An aspartate on a loop of the target stood out in this site, surrounded in the starting model by basic, polar and aromatic side chains of the binder. The target was a DUF4440 domain-containing protein from Hyellaceae, and the binder was a nanobody (VHH). All structures and binding effects described here were computed, and none was measured.

Target sequence: MKISDEDFNELKDLEEKLWKAETRFDKNWMNKVLSSDFFEIGRSGKTYTREMTICCEPSEIPADLPLSNFKVSLIREDIAQVTYISSVNYQDGLEKGLRSSLWSKQSGEWKLEFHQGTPLYSAE

Starting nanobody sequence: QVQLVESGGGLVRTGGSLRLSCAASGSIFSGNVRKWYRQAPGLQREWIATIDDEGNVRYASSVEGRFTGSRENEETVYLYLNNLEPEDTAVYYCEVHYGSYGISYWGQGTQVTVSS

The predicted pose of the binder on its target:
């Protein structure tokens, strides 16, 4: 299946907004974007519920944008797997991760179903 | 929601030692990466050490050999400050990672003062 340019650009915009403090910590925006059954798996292997993801305290998000190696694979017309490389600029070094997000289109709107990152270990 | 508490700071003479602790309560922080920073008056925050989820530690060159980090358990990490010098005077902060998207939190800090 081939994704339309419109859906590709929309998913890229939505995913990048998750890496911006202005949108990531906007509870109204997050409630619109996250599916009702959303959950994510954090770096330490812990599972975070939808509520934990939405209701966390604001912080800086020192990530590079635009996201590198951004790819979308349509599993179905209304189900997209998104992958990319994240780069987070901590003071102790650049931390890269390979990310996977699962999106579903519900009533004409893309909703995030799942997110997980895997660290990309480097010599840095 | 996040309860991150640093402690163990105080007044110590040059050459002295202190043990700082950082406790992050809540099962979702269990074993999470911890980072130590310090900030002296009028200076930018300086990274000191990173204690990963397995207890391995990396250090800034400015403190390597004098400071030792360790993980006590899933909730608590330590930073042992040895051979302290006046330039080590700062507020020491602990940071814990949370969820995804580069999010982390830190506590209110603990003051370390090294007198001549």
């Amino acid at each position: 299946m081939k994704i339309s340019d419109e859906d590709f650009n929309e998913l890229k915009d939505l995913e990048e907004k998750l890496w911006k403090a202005e949108t990531r910590f906007d509870k109204n925006w997050m409630n619109k974007v996250l599916s009702s059954d959303f959950f994510e798996i954090g770096r330490s292997g812990k599972t975070y519920t939808r509520e934990m993801t939405i209701c966390c305290e604001p912080s800086e998000i020192p990530a590079d944008l635009p996201l590198s190696n951004f790819k979308v694979s349509l599993i179905r017309e209304d189900i997209a797997q998104v992958t990319y490389i994240s780069s987070v600029n901590y003071q102790d070094g650049l931390e890269k991760g390979l990310r996977s997000s699962l999106w579903s289109k519900q009533s004409g709107e893309w909703k995030l179903e799942f997110h997980q990152g895997t660290p990309l270990y480097s010599a840095e | 929601q996040v309860q991150l508490v640093e402690s163990g700071g105080g007044l110590v003479r040059t050459g002295g030692s202190l043990r700082l602790s950082c406790a992050a309560s809540g099962s979702i922080f269990s074993g999470n990466v911890r980072k130590w920073y310090r900030q002296a008056p009028g200076l930018q925050r300086e990274w000191i050490a990173t204690i990963d989820d397995e207890g391995n530690v990396r250090y800034a060159s400015s403190v390597e050999g004098r400071f030792t980090g360790s993980r006590e358990n899933e909730e608590t990490v330590y930073l042992y400050l040895n051979n302290l010098e006046p330039e080590d005077t700062a507020v020491y902060y602990c940071e814990v990672h949370y969820g995804s998207y580069g999010i982390s939190y830190w506590g209110q800090g603990t003051q370390v003062t090294v007198s001549s």

Residues are numbered sequentially along each chain, without an antibody numbering scheme. The aspartate was target D92, met by binder K35, W47, T50 and R58. Most of the remaining interface came from the nanobody's third complementarity-determining loop, CDR3. There, binder Y98 lay against target Y48 and C56, binder Y101 against target L18, W19 and H115, and binder I103 against target R24, F25 and I61. Each trial made replacements in the best design so far, called the parent, and was judged against it.

Trial 1 made the replacement S30N in CDR1, which was predicted to be neutral. The serine had only grazed target K46, whereas the asparagine residue formed a backbone hydrogen bond to it. Binder H97 also gained a hydrogen bond to target R43. Added hydrogen bonds need not bring a net gain, since polar groups must give up water to form them. The starting design remained the parent.

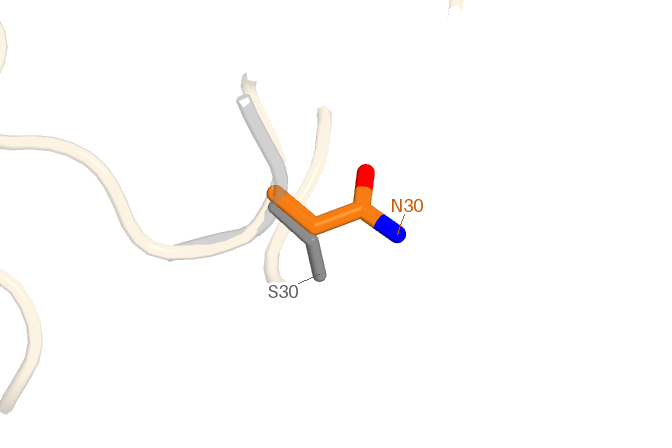
S30N is shown with the old binder laid onto the new pose and no target residue near enough to draw; in the close-ups, old side chains are gray, new ones orange and target residues blue. Dashes in these pictures mark polar contacts in a single prediction; the discussion ignores those that don't recur across predictions.

In trial 2, N32S in CDR1 left the modelled interaction essentially unchanged. The asparagine had made glancing contact with target S44, K46 and Y48, and the smaller serine still brushed S44 and Y48. With so little engagement, exchanging one small polar side chain for another probably had little to alter.

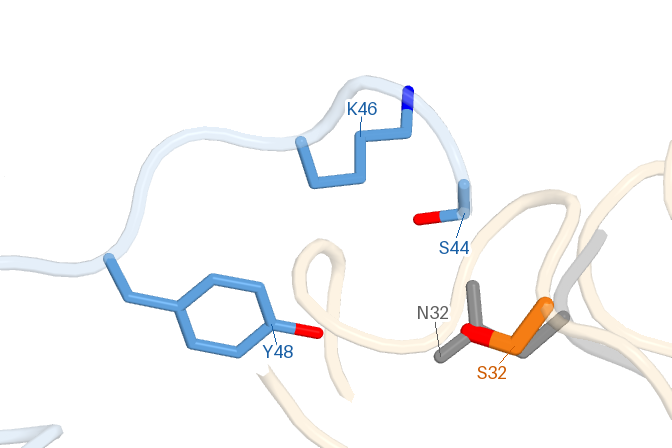
N32S is shown beside target S44, K46 and Y48.

Trial 3 tested I103L in CDR3, and the prediction was neutral. Leucine kept the packing against target F25 and I61 but gave up the contact with target R24. The hydrophobic pair seemed able to accept either branching pattern in an aliphatic side chain of this size. The parent kept its isoleucine.

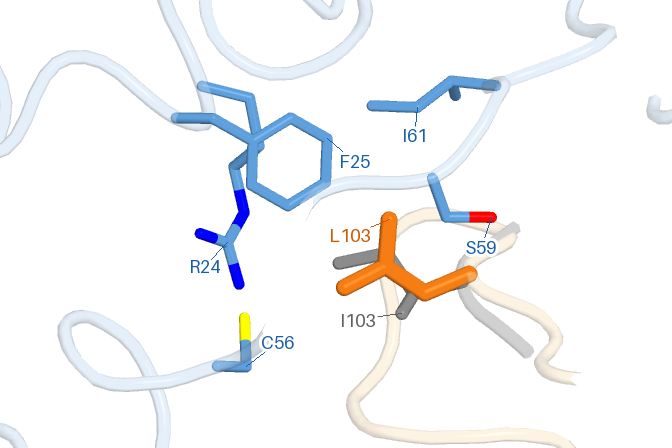
I103L is shown among target R24, F25, C56, S59 and I61.

Trial 4 combined Y98L and I103P in CDR3, and the modelled interaction got weaker. Binder Y98 had rested on target Y48 and C56 and hydrogen-bonded to the backbone of target M52, but leucine retained only the Y48 contact. Proline lay against target F25 and C56, leaving R24 and I61. Binder G99 and Y105 lost hydrogen bonds, although binder S100 and Y101 gained some. Either the missing tyrosine or proline's constraint on the backbone could have been responsible, and neither replacement was kept.

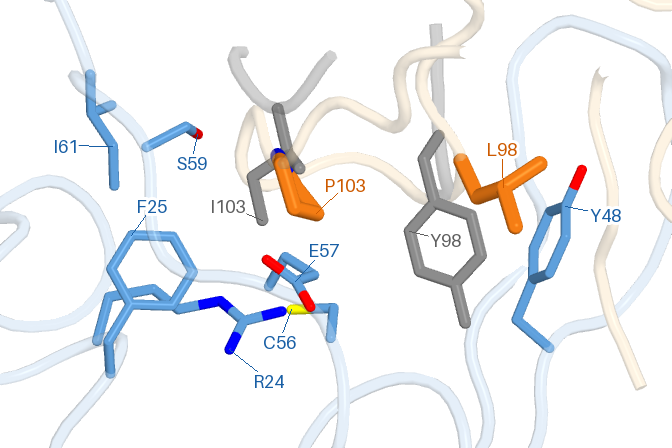
Y98L and I103P are shown with target R24, F25, Y48, C56 and I61 among their neighbours.

R58Y in CDR2, the replacement in trial 5, was predicted to be neutral. Arginine had formed a salt bridge with target D92, while tyrosine found no lasting contact with the target. That bridge appeared dispensable, perhaps because binder K35 already supplied the aspartate with a positive partner. The parent was unchanged.

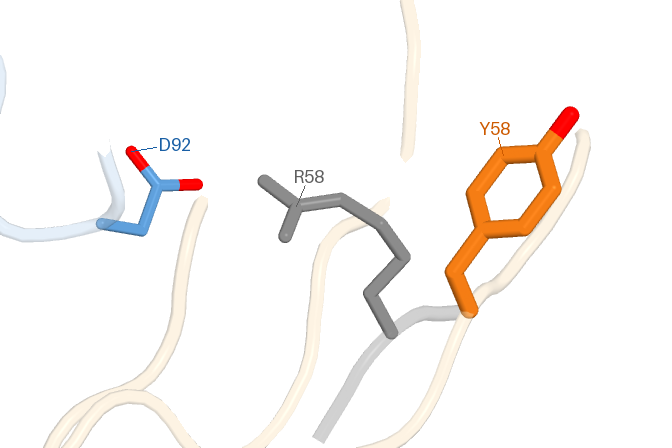
R58Y is shown next to target D92.

Trial 6 introduced I28L in CDR1, and the modelled interaction was about as strong as before. Both side chains leaned on target M52. A flexible methionine can adapt to different hydrophobic shapes, which may explain why leucine offered no reason to change the parent.

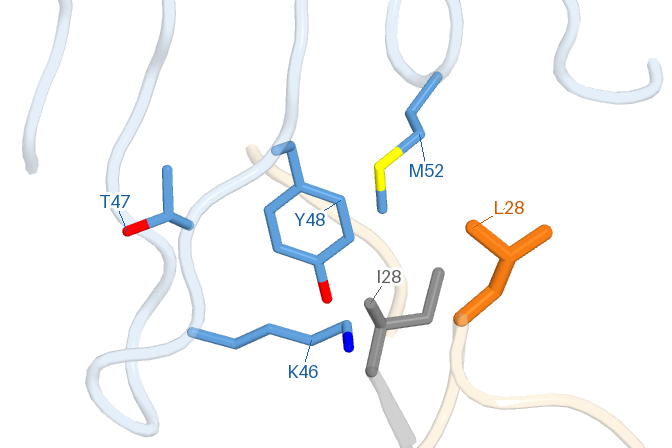
I28L is shown near target K46, T47, Y48 and M52.

Trial 7 made H97R in CDR3, which was predicted to be beneficial. Histidine had lain against target Y90. Arginine preserved that contact and added salt bridges to target D92 and E95, while the backbone of binder G99 gained a hydrogen bond to target R43. Arginine plausibly suited this spot because its long side chain could run along the aromatic ring and still deliver a positive charge to the acidic residues beyond. This design became the parent.

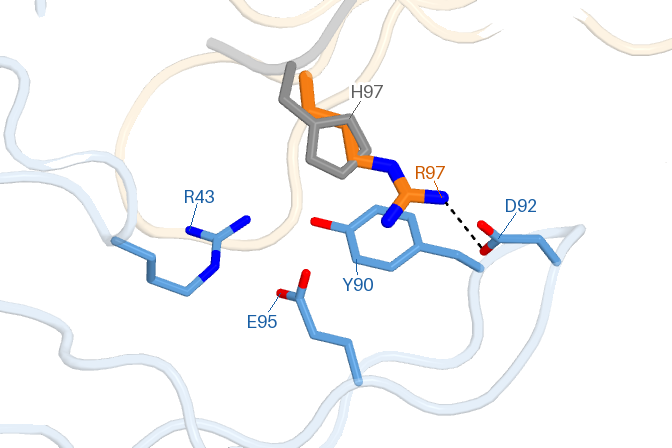
H97R is shown with target R43, Y90, D92 and E95.

With Y101R in CDR3, trial 8 strengthened the modelled interaction. Tyrosine had packed against target L18, W19, R24 and H115 and hydrogen-bonded to H115. Arginine kept the L18, W19 and H115 contacts, adding a salt bridge to target E15 and a hydrogen bond to target Y84. Nearby contacts shifted too, with binder G102 gaining a backbone hydrogen bond to target Y90 and binder G99 losing its bond to target R43. The new polar partners apparently outweighed having the like charge of target R24 close by. Y101R was carried forward with H97R.

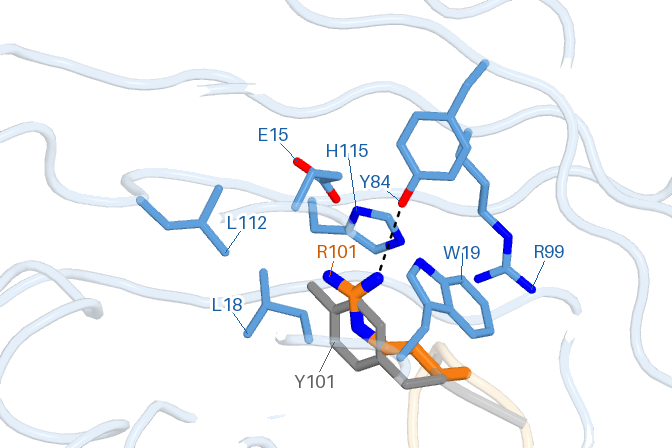
Y101R is shown among target E15, L18, W19, Y84 and H115.

Trial 9 paired S100A with Y105I in CDR3, a combination predicted to be deleterious. Alanine kept the packing on target E40 and the backbone hydrogen bond to target R99, but lacked the hydroxyl that had bonded to E40. Binder Y105 had lain across target E57 and S59 and hydrogen-bonded to the E57 backbone, whereas isoleucine merely skimmed target C56. Both replacements removed a hydrogen-bonding group, so the cost could not be assigned to either alone. The pair was discarded.

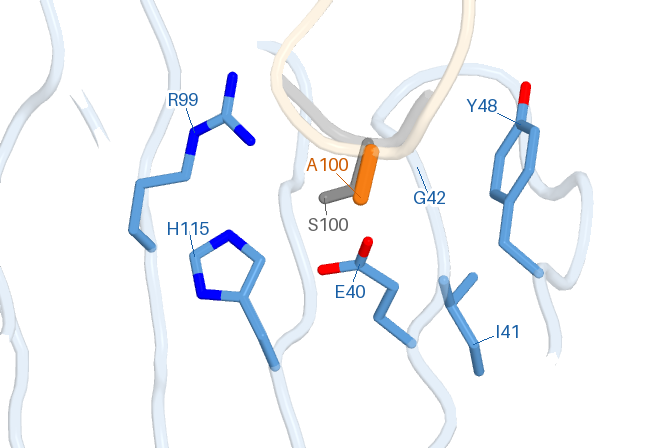
S100A is shown with target E40, I41, G42, Y48, R99 and H115.

In trial 10, S30N and Y105S together made the modelled interaction much weaker. In this parent, binder S30 had a backbone hydrogen bond to target K46, which dwindled to a faint contact with asparagine. Serine at 105 lost the tyrosine's hold on target E57 and scarcely reached S59. The whole nanobody shifted, gaining some CDR1 contacts while binder Y98 lost target Y48 and M52. Since S30N alone had been neutral in an earlier parent, Y105S was the likelier cause, though it was not isolated.

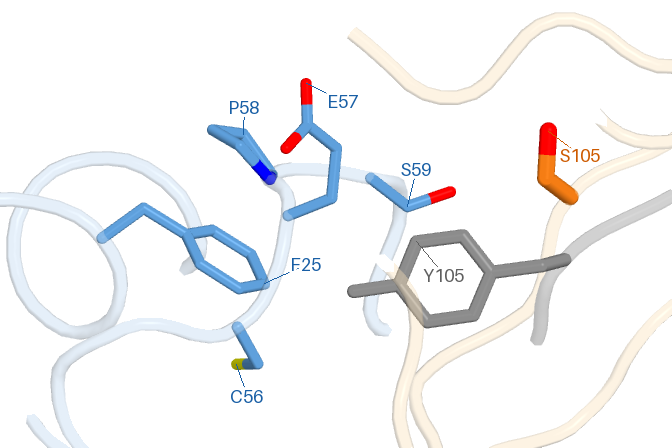
Y105S is shown beside target F25, C56, E57, P58 and S59.

Trial 11 brought Y98R and G102A into CDR3, and the pair was predicted to be strongly deleterious. Arginine made no stable target contact, forfeiting the tyrosine's interactions with target Y48, C56 and M52. Alanine at 102 preserved the backbone hydrogen bond to target Y90. The contacts pointed to position 98, although replacing a glycine can also strain a loop. The parent stood.

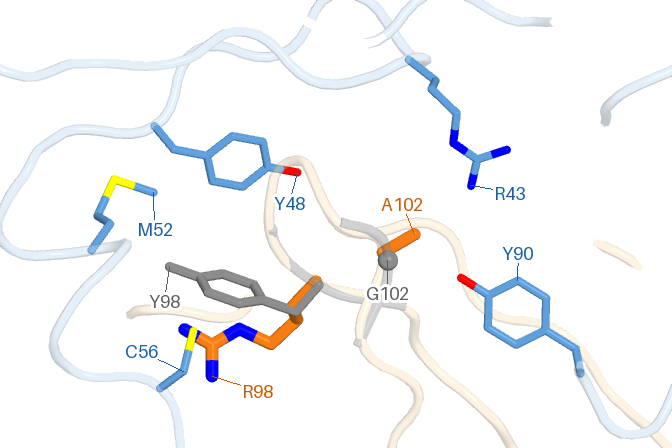
Y98R and G102A are shown with target R43, Y48, M52, C56 and Y90.

Trial 12 joined N32L in CDR1 to S104V in CDR3, and the modelled interaction got stronger. Position 32 stayed marginal, with leucine just brushing target K46. Valine kept the serine's backbone hydrogen bond to target S59, added a backbone-to-backbone bond with target E60, and nestled against target P62 and Y90. Elsewhere, binder R101 was no longer close to target R24, and binder G102 lost its bond to target Y90. Valine is hydrophobic and favors an extended backbone, making it a plausible source of the gain, but the replacements were not tested separately. Both entered the parent.

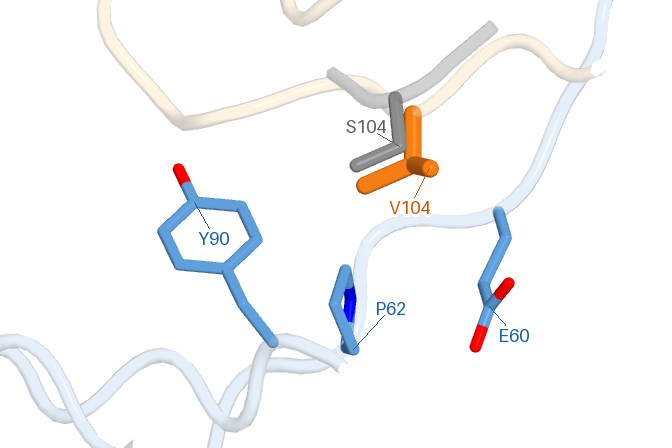
S104V is shown against target E60, P62 and Y90.

V104R, tested in trial 13, was predicted to be deleterious. Arginine retained the contacts with target S59 and Y90 but lost the E60 backbone bond and the P62 packing. It formed a salt bridge with target D92, while binder K35 lost its own. The new charge thus seemed mostly to displace an existing partner of the aspartate, at the expense of valine's close fit, and valine stayed.

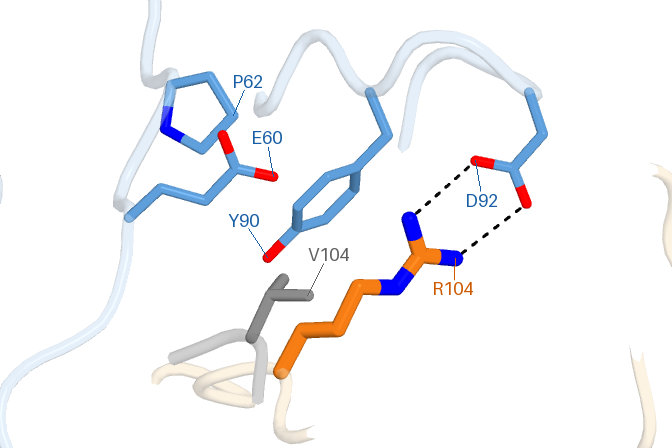
V104R is shown with target E60, P62, Y90 and D92.

Trial 14 combined I103H and Y105L, and the modelled interaction weakened sharply. Histidine still sat against target F25 and I61, but leucine at 105 lost target E57 and S59 without finding another partner. Binder Y98 also let go of target Y48 and M52, bonding to the target E57 backbone instead. As in trial 10, replacing Y105 coincided with a disturbed Y98, suggesting that the binder's tyrosines supported a shared loop arrangement. A polar histidine on a hydrophobic patch may have added to the cost. Neither replacement was retained.

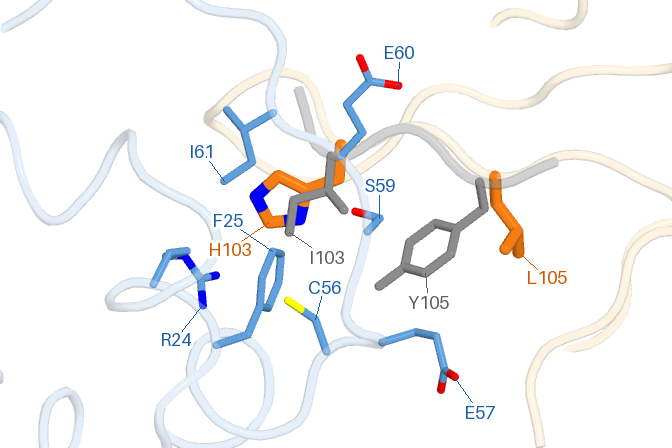
I103H and Y105L are shown near target F25, C56, E57, S59 and I61.

In trial 15, V104P weakened the modelled interaction. Proline packed against target E60, P62 and Y90 and kept the backbone hydrogen bond to target S59, but the backbone pairing with E60 disappeared. Proline has no amide hydrogen to donate, which offered a likely explanation. A regained salt bridge between binder R97 and target E95 did not rescue the design, and it was set aside.

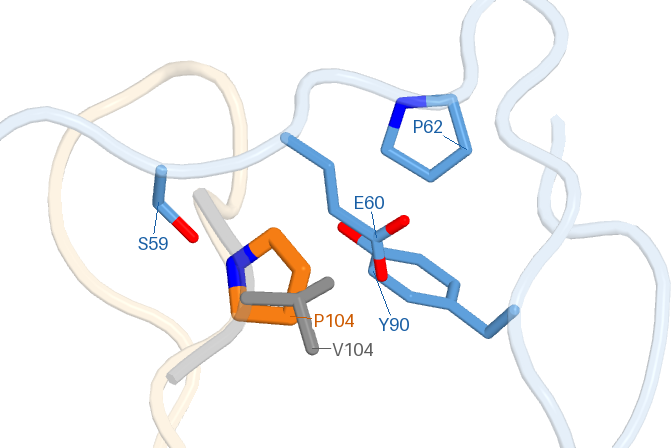
V104P is shown beside target S59, E60, P62 and Y90.

Trial 16 tested Y98E alone, and it was predicted to be strongly deleterious. Glutamate formed a salt bridge with target K46 and both touched and hydrogen-bonded to target Y48. However, the tyrosine's packing on target C56 and its bond to the target M52 backbone were gone. The new polar contacts probably could not repay the loss of the ring and the cost of partly removing a carboxylate from water. The parent kept Y98.

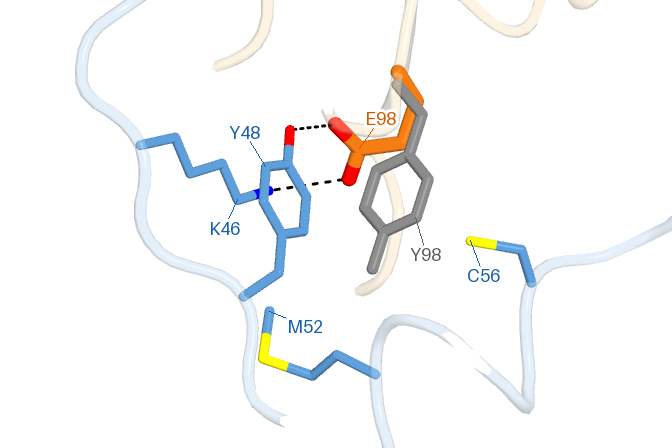
Y98E is shown among target K46, Y48, M52 and C56.

Y105T in trial 17 gave a weaker modelled interaction. Threonine hydrogen-bonded to target S59, but reproduced neither the tyrosine's packing on target E57 and S59 nor its bond to the E57 backbone. This trial isolated position 105 and suggested that a hydroxyl alone was insufficient without the reach and flat surface of the ring. The replacement was dropped.

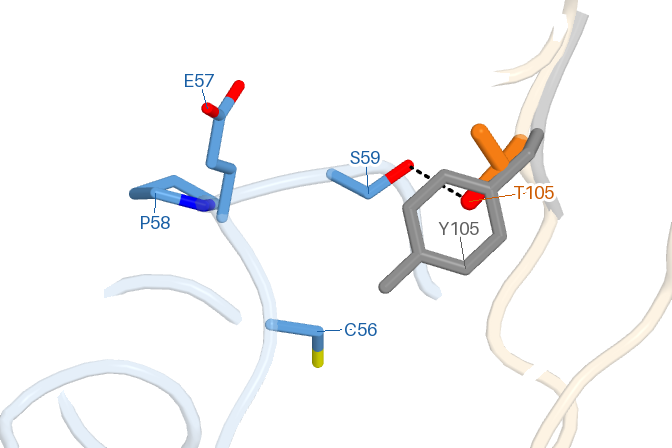
Y105T is shown alongside target C56, E57, P58 and S59.

Trial 18 made Y98L and V104L together, which was predicted to be deleterious. Leucine at 104 kept valine's backbone bonds and packing and also leaned on target E60. Leucine at 98 made only slight contact with target Y48 and C56 and could not hydrogen-bond to target M52. Among other shifts, binder W106 lost target Q91. The missing tyrosine was the more evident explanation, though leucine at 104 was never tested alone. The parent was retained.

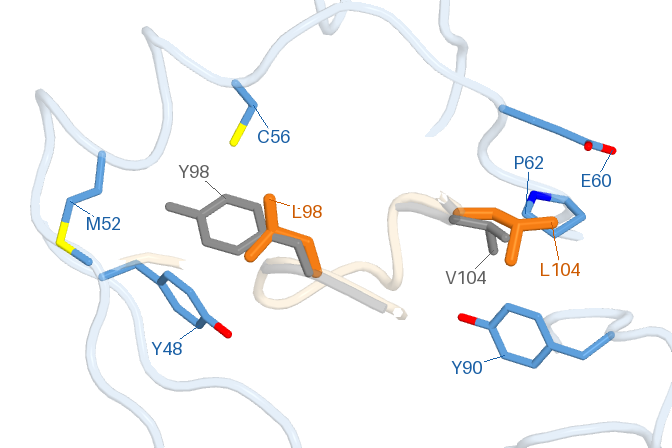
Y98L and V104L are shown with target Y48, M52, C56, E60, P62 and Y90.

In trial 19, I103R made the modelled interaction much weaker. Arginine still touched target F25, and it reached target C56 and the E57 backbone, but it left target I61 and brought its charge close to target R24. Neighbouring binder V104 lost its bond to target E60 and its packing on P62, and binder Y105 lost target S59. Unlike arginine at 101, this one found no salt bridge, so repulsion and a poor fit on the hydrophobic patch probably went uncompensated.

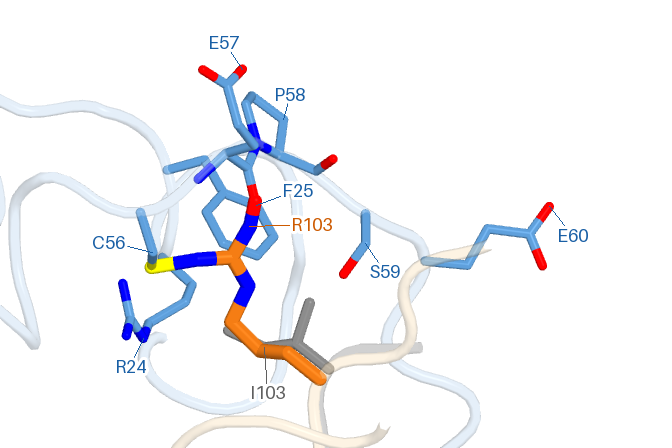
I103R is shown near target R24, F25, C56, E57, S59 and E60.

The best design overall was the one from trial 12, carrying N32L, H97R, Y101R and S104V. Its modelled interaction was much stronger than that of the starting nanobody, and its interface was predicted with confidence.

Final nanobody sequence: QVQLVESGGGLVRTGGSLRLSCAASGSIFSGLVRKWYRQAPGLQREWIATIDDEGNVRYASSVEGRFTGSRENEETVYLYLNNLEPEDTAVYYCEVRYGSRGIVYWGQGTQVTVSS

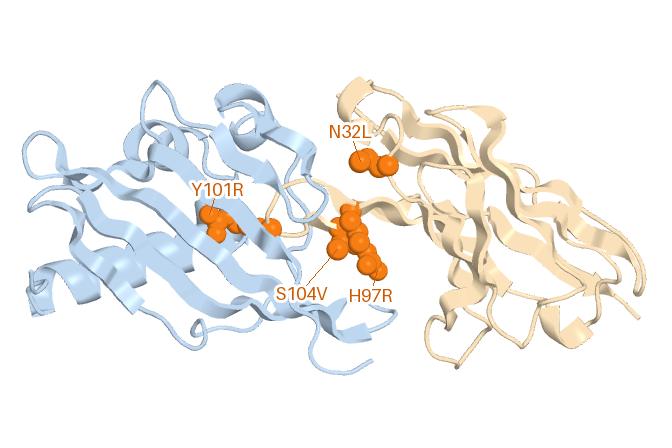
The whole final complex is shown with the target in pale blue, the binder in pale orange and the side chains that differ from the start as orange spheres.

Taken together, the predictions favored an interface carried by binder positions 97 to 105 in CDR3. They favored arginine where it could both pack and reach an acid: at 97 against target Y90 and D92, and at 101 against target L18, W19, H115 and E15. Tyrosine was preferred at 98 and 105, where it combined ring packing with hydrogen bonds to the target backbone at M52 and E57, respectively. Position 103 suited isoleucine or leucine against target F25 and I61. Position 104 suited valine, packed against target P62 and Y90 with its backbone free to pair with target E60. Binder S100 offered a hydroxyl to target E40, and binder K35, Y37, W47 and W106 gathered around target Q91 and D92, although none of these was tested alone.

The replacements tried singly at binder positions 28, 30, 32 and 58 made little predicted difference. The changes to avoid, by these predictions, were charged or aliphatic side chains at 98, smaller ones at 105, arginine at 103, and arginine or proline at 104, with some of that evidence coming from paired replacements. New salt bridges were favored when they came on top of existing packing and hydrogen bonds, and disfavored when those were given up in exchange.